# A nanobody on an AlpA family protein, change by change

What does a binder face at this site? The target is an AlpA family phage regulatory protein from Agarivorans sp. B2Z047. The surface is mostly helical, and it crowds unlike chemistry together: acids (Glu49, Glu68, Glu76), bases (Arg58, Arg65, Lys80), polar residues (Asn69, Asn72, Thr73) and greasy patches (Ile53, Leu66, Met77). A binder has to answer each with a suitable side chain while keeping its loops in place.

The binder is a nanobody, which reaches the target through three loops, CDR1, CDR2 and CDR3. Residues are numbered straight along each chain. The structures are computer models, and whether a change helps, harms or leaves binding alone is also a computed judgement, not a measurement.

Target sequence: MRFITLKEVLKKLSISRSALYLKIQTKQMPQPIKLGARRVAWLEHEIDEVIAILANGRSSDDIQRLVENQINTRKEMLIKMGLDQS

Starting nanobody sequence: QVQLVESGGGLVQAGGSLRLSCAASGRTSSIYAIGWFRQAPGKEREIVGAISWISGFTYYADSVRGRVTISRDYAQNTVYLQMNSLKPEDTAVYYCAALNFNNAKGSLKESGYDYWGQGTQVTVSS

Structure prediction before any mutation:
């Protein structure tokens, strides 16, 4: 499991910061994980999955379901590891 | 719409190794994740681990951590479960299952999986 920064996410996707946050708001991209009071990061495998789905021409409904799956899977993983993001 | 066939089960002595295979066919483009589950006699079915069909990211249950590896051969639509240092407690029917994109419940719960294989018996003798 590898965390990546905002800068790395924007580079991987070739989009602006405002475009990324719009995609997060519309459930077309997973929200970041809080690493501290002022630090966030993304899971690289989650970002790579969205890129792969986009490259495959999947609908926005499919992307939303992927992102919902990613978020629910991440919640389960963090609970099982004893790391709760409340 | 997705069919899964497990293979590679059998009888093995404690401390031994075994590799299970899960061959997927049908609408495999709809698969998000493959999970391995097991059910011992008189017990509830439990997750062993899961792999993202798309990214190859893996998760392992604590009960098997360090002893199992899940890998995929995307070109052959096959997922493997390599089990090492087997114990009598690992005796169970092992199932592979597929999570479809339409199911948004997450990949670490049985309820997230839509398609199931018939299972393969693994027996670990002491």
């Amino acid at each position: 499991m590898r965390f990546i920064t905002l800068k790395e996410v924007l580079k991987k996707l070739s989009i602006s910061r405002s475009a990324l946050y719009l995609k997060i708001q519309t459930k077309q991209m997973p929200q970041p994980i809080k690493l501290g009071a002022r630090r966030v990061a993304w899971l690289e495998h989650e970002i790579d999955e969205v890129i792969a789905i986009l490259a495959n021409g999947r609908s926005s409904d499919d992307i939303q379901r992927l992102v919902e799956n990613q978020i629910n899977t991440r919640k389960e993983m963090l609970i099982k590891m004893g790391l709760d993001q409340s | 719409q997705v069919q899964l066939v497990e293979s590679g089960g059998g009888l093995v002595q404690a401390g031994g190794s075994l590799r299970l295979s899960c061959a997927a066919s049908g609408r495999t483009s709809s698969i998000y994740a493959i999970g391995w589950f097991r059910q011992a006699p008189g017990k509830e079915r439990e997750i062993v681990g899961a792999i993202s069909w798309i990214s190859g990211f893996t998760y392992y249950a604590d009960s098997v951590r360090g002893r199992v590896t899940i890998s995929r051969d995307y070109a052959q639509n096959t997922v493997y479960l390599q089990m090492n240092s087997l114990k009598p407690e690992d005796t169970a029917v092992y199932y592979c299952a597929a999570l479809n994109f339409n199911n948004a419940k997450g990949s670490l719960k049985e309820s997230g999986y839509d398609y199931w294989g018939q299972g393969t018996q693994v027996t670990v003798s002491s």

Each variant is compared with the running best, which at first is the starting nanobody.

## Phe101Ala with Asn102Gln

I'm worried that Phe101Ala and Asn102Gln, both in CDR3, might wreck binding. Should I be?

Result: No, predicted binding stays about level, and the running best is unchanged. The binder's Phe101 lies against the target's Ile53, Arg58 and Leu66, while Ala101 only grazes Arg65. Residue 102 merely skims Arg65 in either form. Tyr32 also loses its hydrogen bond to Glu49. The contacts alone don't explain why so much loss costs so little.

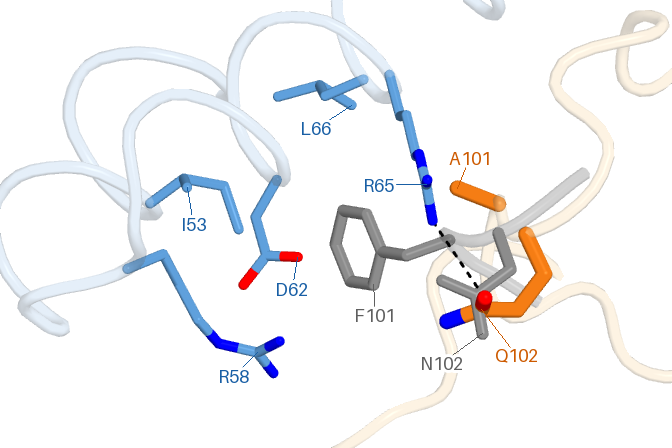
Close-up of Phe101Ala and Asn102Gln, with the old side chains gray, the new ones orange and target residues Ile53, Arg58, Asp62, Arg65 and Leu66 blue. These views use one predicted model apiece and draw its polar contacts as dashes; the discussion ignores those that don't recur across predictions.

## Ala104Leu

Would the Ala104Leu variant bind the target less well than the running best?

Result: Yes, less well, by prediction, so Ala104 stays. This CDR3 alanine rests on the target's Glu68, and its backbone hydrogen-bonds to Asn72. Leu104 gives up both and sits against Arg65 and Asn69 instead. Tyr32, Tyr59 and Phe101 each lose a contact too. The likely reason is size: the bulkier side chain seems to disturb a close fit.

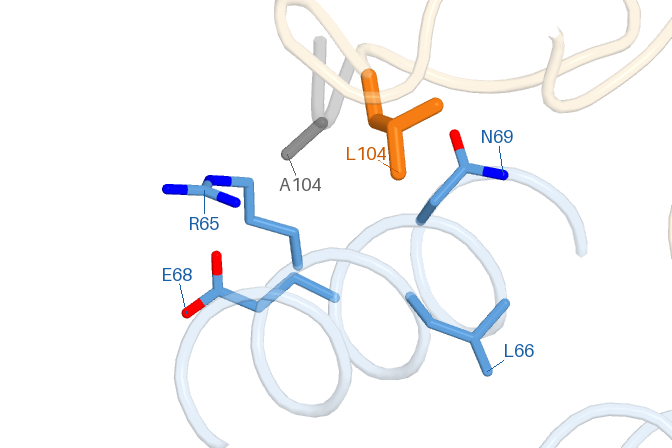
Close-up of Ala104Leu beside target residues Arg65, Leu66, Glu68 and Asn69.

## Ser29Tyr with Leu108Pro

Is binding lost with Ser29Tyr in CDR1 and Leu108Pro in CDR3?

Result: Yes, predicted binding falls sharply, and neither change is kept. In the running best, the backbone of Ser29 hydrogen-bonds to the target's Arg58, and Leu108 packs against Thr73, Glu76 and Met77. The variant's model is too uncertain to show what replaces them. Proline's stiffness may upset the CDR3 loop, but the pair was tried together, so the blame can't be assigned.

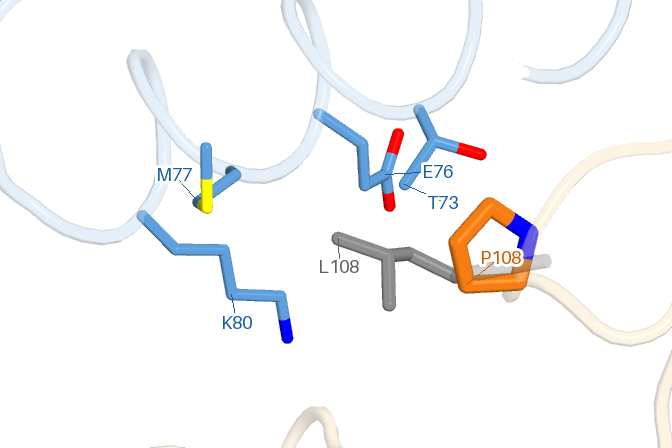
Close-up of Leu108Pro beside target residues Thr73, Glu76, Met77 and Lys80.

## Ser55Ala with Tyr59Thr

Sorry for my English, but I want to ask: after Ser55Ala and Tyr59Thr, both in CDR2, is the binding to the target going down?

Result: Yes, it is predicted to go down, and the running best stands. Ser55 packs on the target's Glu49 and hydrogen-bonds to it; Ala55 keeps only the packing. Tyr59 rests on Lys80, whereas Thr59 touches Met77. Phe57 also loses Met1. Both new side chains are smaller and offer less, which may be the cause, though the two effects can't be separated.

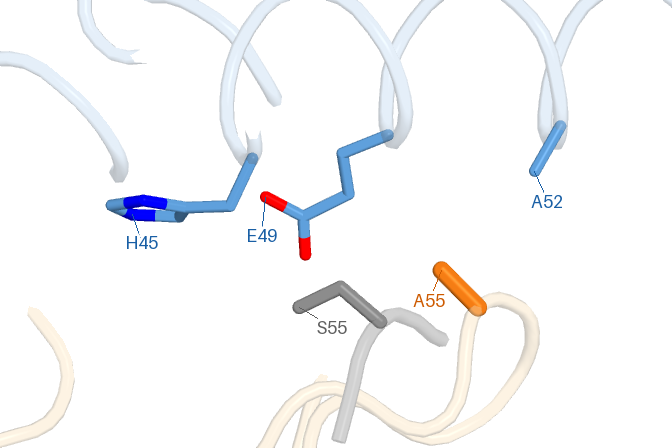
Close-up of Ser55Ala beside target residues His45, Glu49 and Ala52.

## Ser55Thr

I'm worried Ser55Thr might wreck binding. Should I be?

Result: No, the prediction leaves binding about where it was, and Ser55 remains. Thr55 packs on the target's Asp48 and Glu49, but the hydrogen bond to Glu49 is no longer seen. In CDR3, Ser107 picks up a hydrogen bond to Asn69, while the backbone of Asn103 loses one to the same residue. These exchanges may roughly cancel. Losing the Ser55 bond, then, need not be costly by itself.

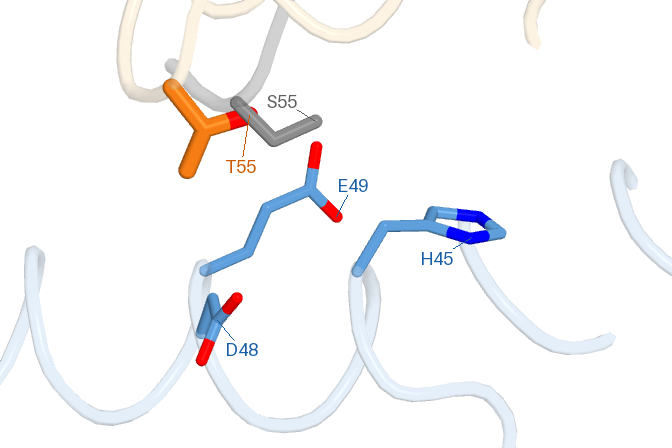
Close-up of Ser55Thr beside target residues His45, Asp48 and Glu49.

## Asn100Ser with Ser107Thr

Would the variant with Asn100Ser and Ser107Thr, both in CDR3, bind the target less well than the running best?

Result: No, it is predicted to bind better, and both changes carry forward in a new running best. Residue 100 has no steady contact with the target before or after. Ser107 already hydrogen-bonds to Thr73 through side chain and backbone. Thr107 keeps those bonds, adds one to Asn69 and a backbone one to Glu76, and packs on Thr73. Threonine keeps the hydroxyl and adds a methyl group, which plausibly helps. Tyr59 also moves from Lys80 to His45, Thr73 and Met77.

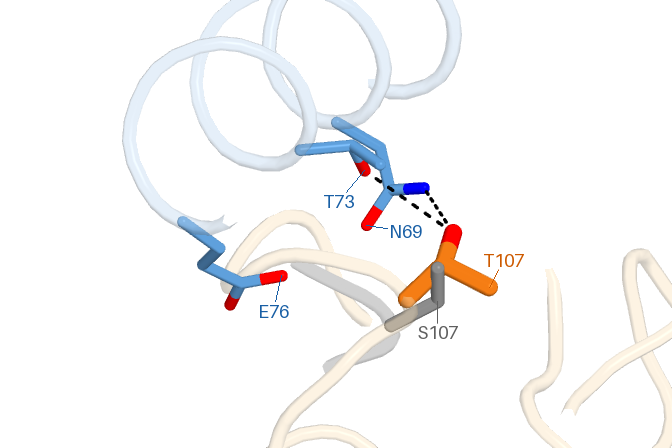
Close-up of Ser107Thr beside target residues Asn69, Thr73 and Glu76.

## Leu99Ala

Is binding lost with Leu99Ala?

Result: No, it is predicted to hold about level, and the running best keeps Leu99. This CDR3 leucine only brushes the target's Asn69, and Ala99 makes no steady contact. Some neighbors rearrange: Tyr59 trades its hydrogen bond to His45 for packing on Lys80, and Ile54 gains Ile53. Leu99 probably has little to lose because it gives the target little.

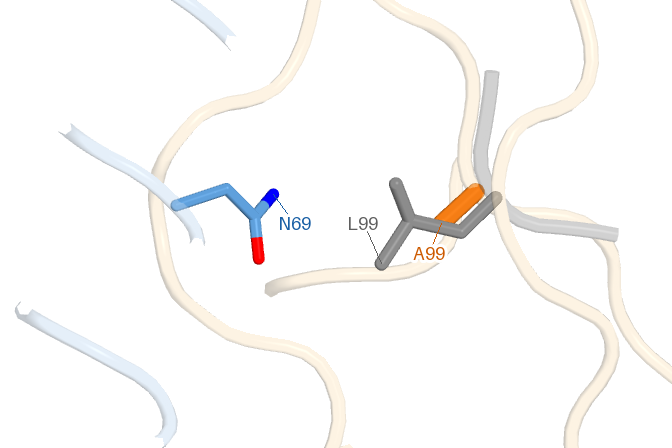
Close-up of Leu99Ala beside target residue Asn69.

## Ile54His with Tyr59His

Sorry for my English, but I want to ask: after Ile54His and Tyr59His in CDR2, is the binding to the target going down?

Result: Yes, predicted binding goes down, and neither histidine is kept. Ile54 packs on the target's Glu49; His54 turns to Ile53 and Asn56, with a hydrogen bond to Asn56. Tyr59 hydrogen-bonds to His45 and packs on Thr73 and Met77, but His59 only grazes all three. The smaller ring at 59 may reach less well. Ser55 also loses its bond to Glu49, and the two changes remain entangled.

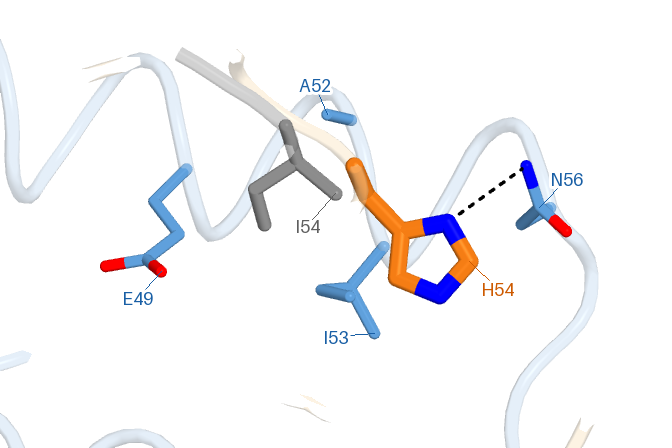
Close-up of Ile54His beside target residues Glu49, Ala52, Ile53 and Asn56.

## Gly106Pro

I'm worried Gly106Pro might wreck binding. Should I be?

Result: Yes, binding is predicted to worsen greatly, and Gly106 stays. This CDR3 glycine uses its backbone to hydrogen-bond to the target's Asn69. Pro106 loses that bond, although it packs on Asn72 and Glu76. Next door, Thr107 loses its own bond to Asn69. The probable reason is rigidity: proline restricts a backbone that glycine leaves free.

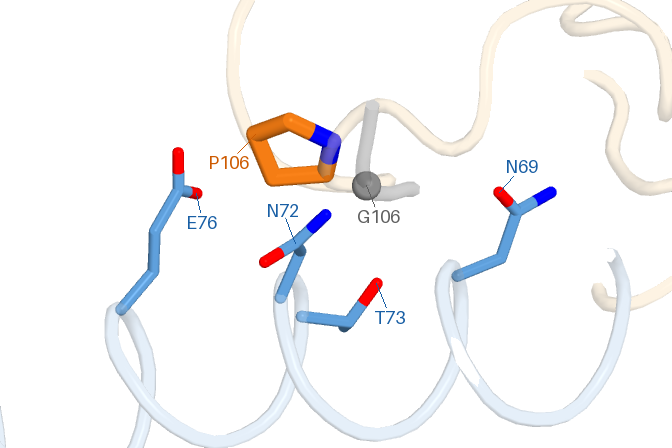
Close-up of Gly106Pro beside target residues Asn69, Asn72, Thr73 and Glu76.

## Tyr32Ile with Ser52Arg and Phe57Trp

Would the variant with Tyr32Ile in CDR1, plus Ser52Arg and Phe57Trp in CDR2, bind the target less well than the running best?

Result: No, better, according to the prediction, and all three changes carry forward. Ser52 has a hydrogen bond to the target's Glu49; Arg52 forms a salt bridge with Glu49 and a hydrogen bond to Asn69. Trp57 keeps Phe57's contacts with Met1 and His45 and adds Met77. Ile32 retains only Leu66, giving up Tyr32's contacts with Glu49 and Asn69. Arginine's positive charge beside an acid is a likely benefit, but the three changes share the credit.

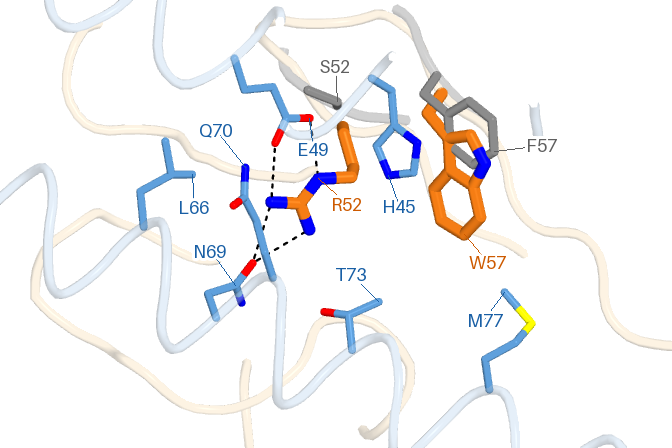
Close-up of Ser52Arg and Phe57Trp beside target residues His45, Glu49, Leu66, Asn69, Gln70, Thr73 and Met77.

## Trp57Gln

Is binding lost with Trp57Gln?

Result: No, predicted binding is gained, and Gln57 joins the running best. Trp57 packs on the target's Met1, His45 and Met77, while Gln57 keeps Met1 and His45. Tyr59 shifts from Lys80 back to Thr73, and Leu108 leaves Lys80. Fewer contacts at 57 don't obviously explain a gain; perhaps a smaller, polar side chain simply sits more easily here.

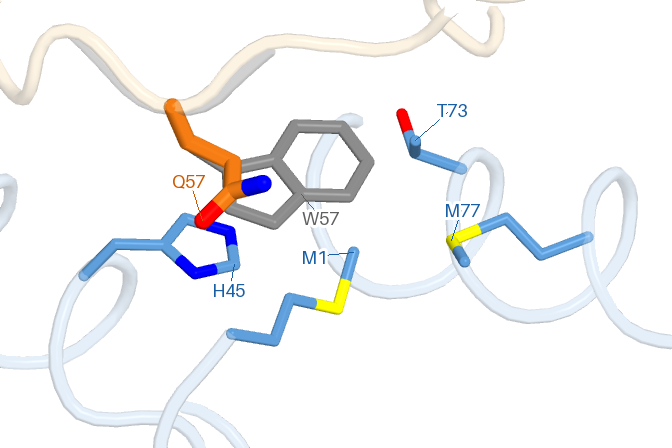
Close-up of Trp57Gln beside target residues Met1, His45, Thr73 and Met77.

## Lys109Trp

Sorry for my English, but I want to ask: after Lys109Trp, is the binding to the target going down?

Result: Yes, it is predicted to go down a long way, and Lys109 stays. This CDR3 lysine packs on the target's Glu76. Trp109 covers Glu76 and Lys80, yet Ile32 loses Leu66 and Ala104 loses Glu68. The likely reason is charge: tryptophan cannot offer the positive group that suits an acidic neighbor.

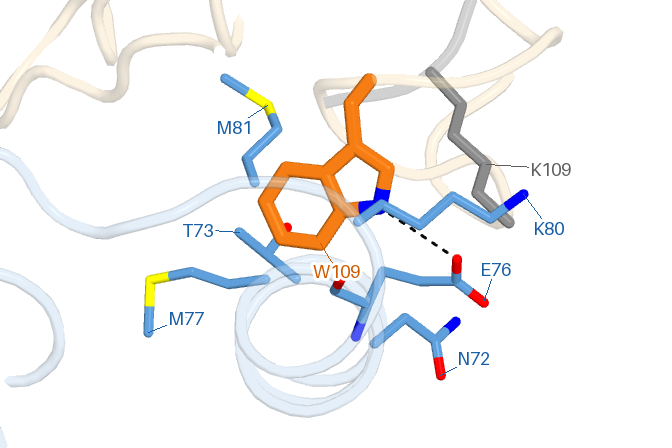
Close-up of Lys109Trp beside target residues Asn72, Thr73, Glu76, Met77, Lys80 and Met81.

## Arg52Gly with Thr107Pro

I'm worried that Arg52Gly in CDR2 and Thr107Pro in CDR3 might wreck binding. Should I be?

Result: Yes, a large loss is predicted, and both original residues stay. Arg52 holds the target's Glu49 by a salt bridge and Asn69 by a hydrogen bond; Thr107 hydrogen-bonds to Asn69, Thr73 and Glu76. The variant's placement is too unsure to list its contacts. Glycine has no side chain to replace arginine's, which probably matters, but the share due to proline is unknown.

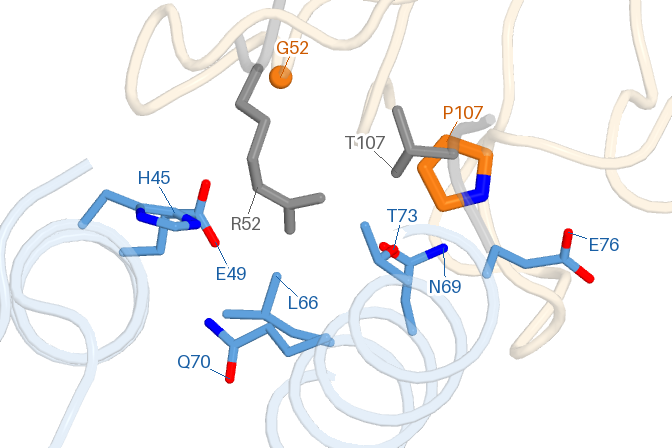
Close-up of Arg52Gly and Thr107Pro beside target residues His45, Glu49, Leu66, Asn69, Gln70, Thr73 and Glu76.

## Phe101Leu

Would the Phe101Leu variant bind the target less well than the running best?

Result: No, about as well, by prediction, and Phe101 is retained. Phe101 packs on the target's Ile53, Arg58 and Asp62. Leu101 keeps Ile53 and Asp62 and swaps Arg58 for Leu66. One greasy side chain seems to stand in for another, so an aromatic ring looks unnecessary.

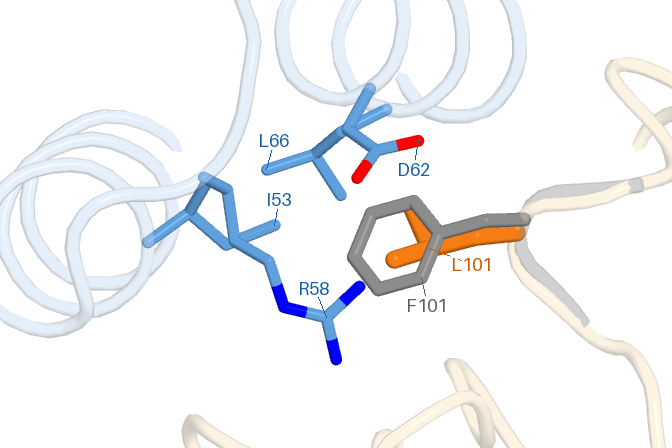
Close-up of Phe101Leu beside target residues Ile53, Arg58, Asp62 and Leu66.

## Asn102Phe with Gly106Arg

Is binding lost with Asn102Phe and Gly106Arg, both in CDR3?

Result: Yes, binding is predicted to decline, and neither change is kept. Residue 102 still only skims the target's Arg65. Gly106 lies lightly along Asn69, Asn72, Thr73 and Glu76, whereas Arg106 just grazes Glu76. Nearby, Ala104 loses Glu68 and its backbone bonds to Asn69 and Asn72. Arginine's bulk may push the loop away, though Phe102 can't be ruled out.

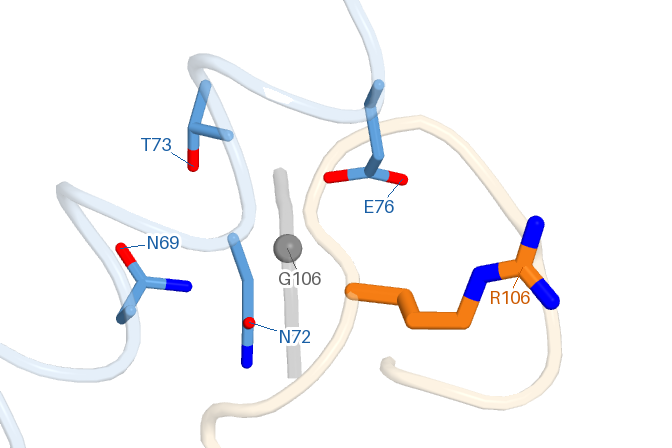
Close-up of Gly106Arg beside target residues Asn69, Asn72, Thr73 and Glu76.

## Ile32Tyr with Gln57Phe and Lys105Gly

Sorry for my English, but I want to ask: after Ile32Tyr, Gln57Phe and Lys105Gly, is the binding to the target going down?

Result: Yes, the prediction drops steeply, and the running best stands. The direct contacts hardly change: residue 32 still packs on the target's Leu66, residue 57 on Met1 and His45, and the backbone of 105 still bonds to Asn69. Ala104 loses Glu68 and a backbone bond to Asn69. That seems too little to explain so large a fall, and the three changes can't be told apart.

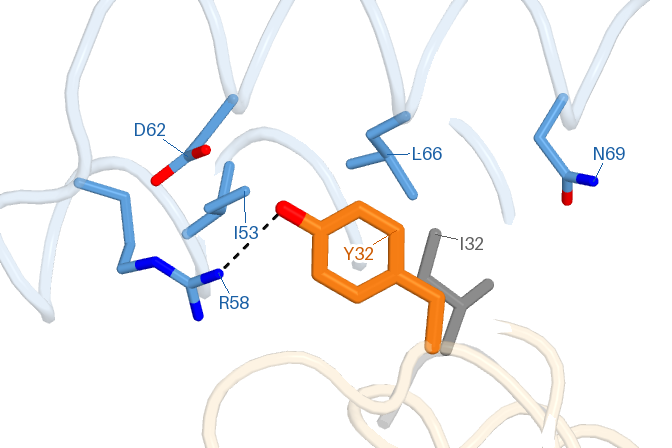
Close-up of Ile32Tyr beside target residues Ile53, Arg58, Asp62, Leu66 and Asn69.

## Ser29Ala with Ser55Phe

I'm worried that Ser29Ala in CDR1 and Ser55Phe in CDR2 might wreck binding. Should I be?

Result: Yes, binding is predicted to worsen, and both serines stay. Ala29 keeps the backbone hydrogen bond to the target's Arg58. Ser55 packs on His45 and Glu49 and hydrogen-bonds to Glu49; Phe55 loses that bond and His45, and lies on Asp48, Glu49 and Ala52. A large greasy ring beside two acids is a plausible mismatch, although the changes came as a pair.

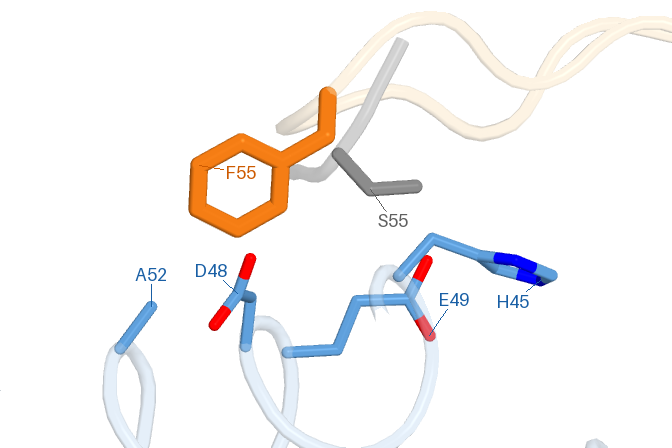
Close-up of Ser55Phe beside target residues His45, Asp48, Glu49 and Ala52.

## Arg52Glu with Leu108Tyr

Would the variant with Arg52Glu in CDR2 and Leu108Tyr in CDR3 bind the target less well than the running best?

Result: Yes, far less well, by prediction, so Arg52 and Leu108 remain. Arg52 has its salt bridge with the target's Glu49, and Leu108 packs on Thr73, Glu76 and Met77. No dependable contacts can be read for the variant. Glu52 would set negative charge against negative charge, a likely penalty, but Tyr108 may contribute as well.

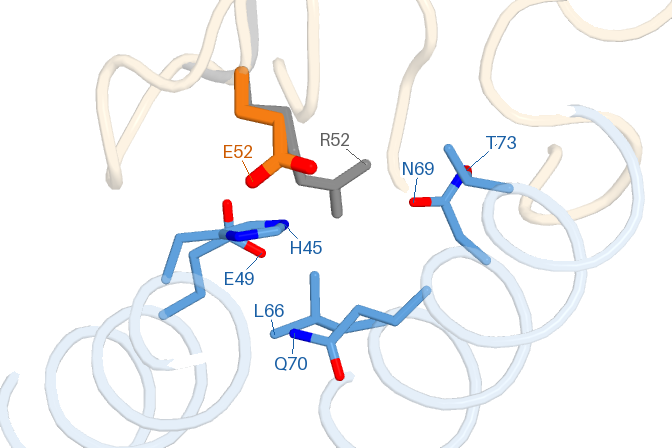
Close-up of Arg52Glu, laid onto the earlier design's pose, beside target residues His45, Glu49, Leu66, Asn69, Gln70 and Thr73.

## Ser55Asp with Tyr59Asp

Is binding lost with Ser55Asp and Tyr59Asp, both in CDR2?

Result: Yes, predicted binding declines severely, and neither aspartate is kept. Ser55 hydrogen-bonds to the target's Glu49. Tyr59 packs on Met1, Thr73 and Met77 and hydrogen-bonds to His45. The variant has no reliable modelled placement. Asp55 would probably be repelled by Glu49, but the part played by Asp59 stays open.

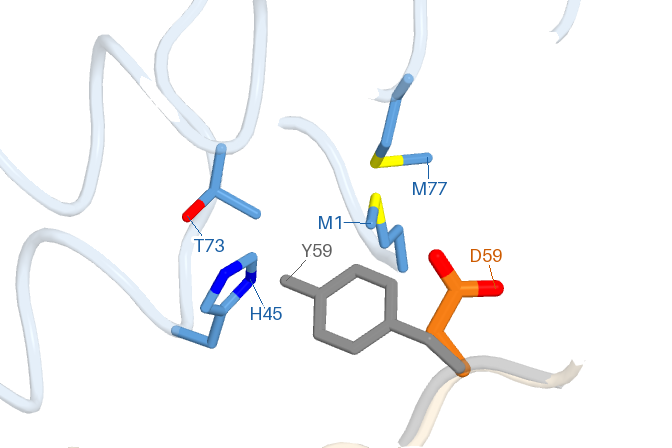
Close-up of Tyr59Asp, laid onto the earlier design's pose, beside target residues Met1, His45, Thr73 and Met77.

## Which design comes out on top?

The overall best is the Trp57Gln variant, which differs from the start by Tyr32Ile, Ser52Arg, Phe57Gln, Asn100Ser and Ser107Thr. It is predicted to bind far better than the starting nanobody.

Final nanobody sequence: QVQLVESGGGLVQAGGSLRLSCAASGRTSSIIAIGWFRQAPGKEREIVGAIRWISGQTYYADSVRGRVTISRDYAQNTVYLQMNSLKPEDTAVYYCAALSFNNAKGTLKESGYDYWGQGTQVTVSS

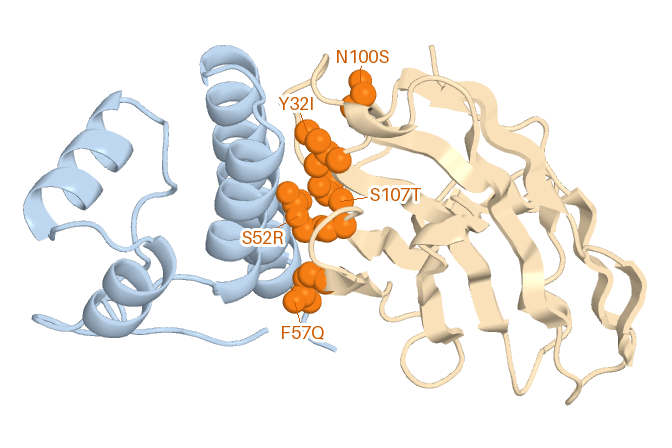
The whole final complex, with the target pale blue, the binder pale orange and the side chains that differ from the start shown as orange spheres.

## What does this target want from a binder?

In CDR2, the predictions favor a positive side chain at 52, facing the target's Glu49. Arginine arrived with other changes, and its two replacements were also paired, but all three results fit that reading. Position 55 favors a small polar residue: serine and threonine are about equal, while alanine, phenylalanine and aspartate appear only in weaker pairs. Tyrosine remains the best choice seen at 59, again judged only from pairs. At 57, glutamine is favored over tryptophan, a clean single comparison.

In CDR3, keep 104 small and 106 glycine, since leucine at 104 and proline at 106 each do harm alone in the predictions. Threonine at 107 suits the polar patch of Asn69 and Thr73, and lysine at 109 suits Glu76. Leucine at 108 looks worth keeping, though its replacements were never tested alone. Positions 99 and 101 tolerate change.

What should be avoided? The predictions speak against proline in the 106 to 108 stretch, most clearly at 106, and against acids facing Glu49. More contact is not a goal in itself: Trp109 touches more of the target and is predicted to do much worse. One loose end is the binder's own Asp62, which sits near the target's Asp84 with like charge and was never varied.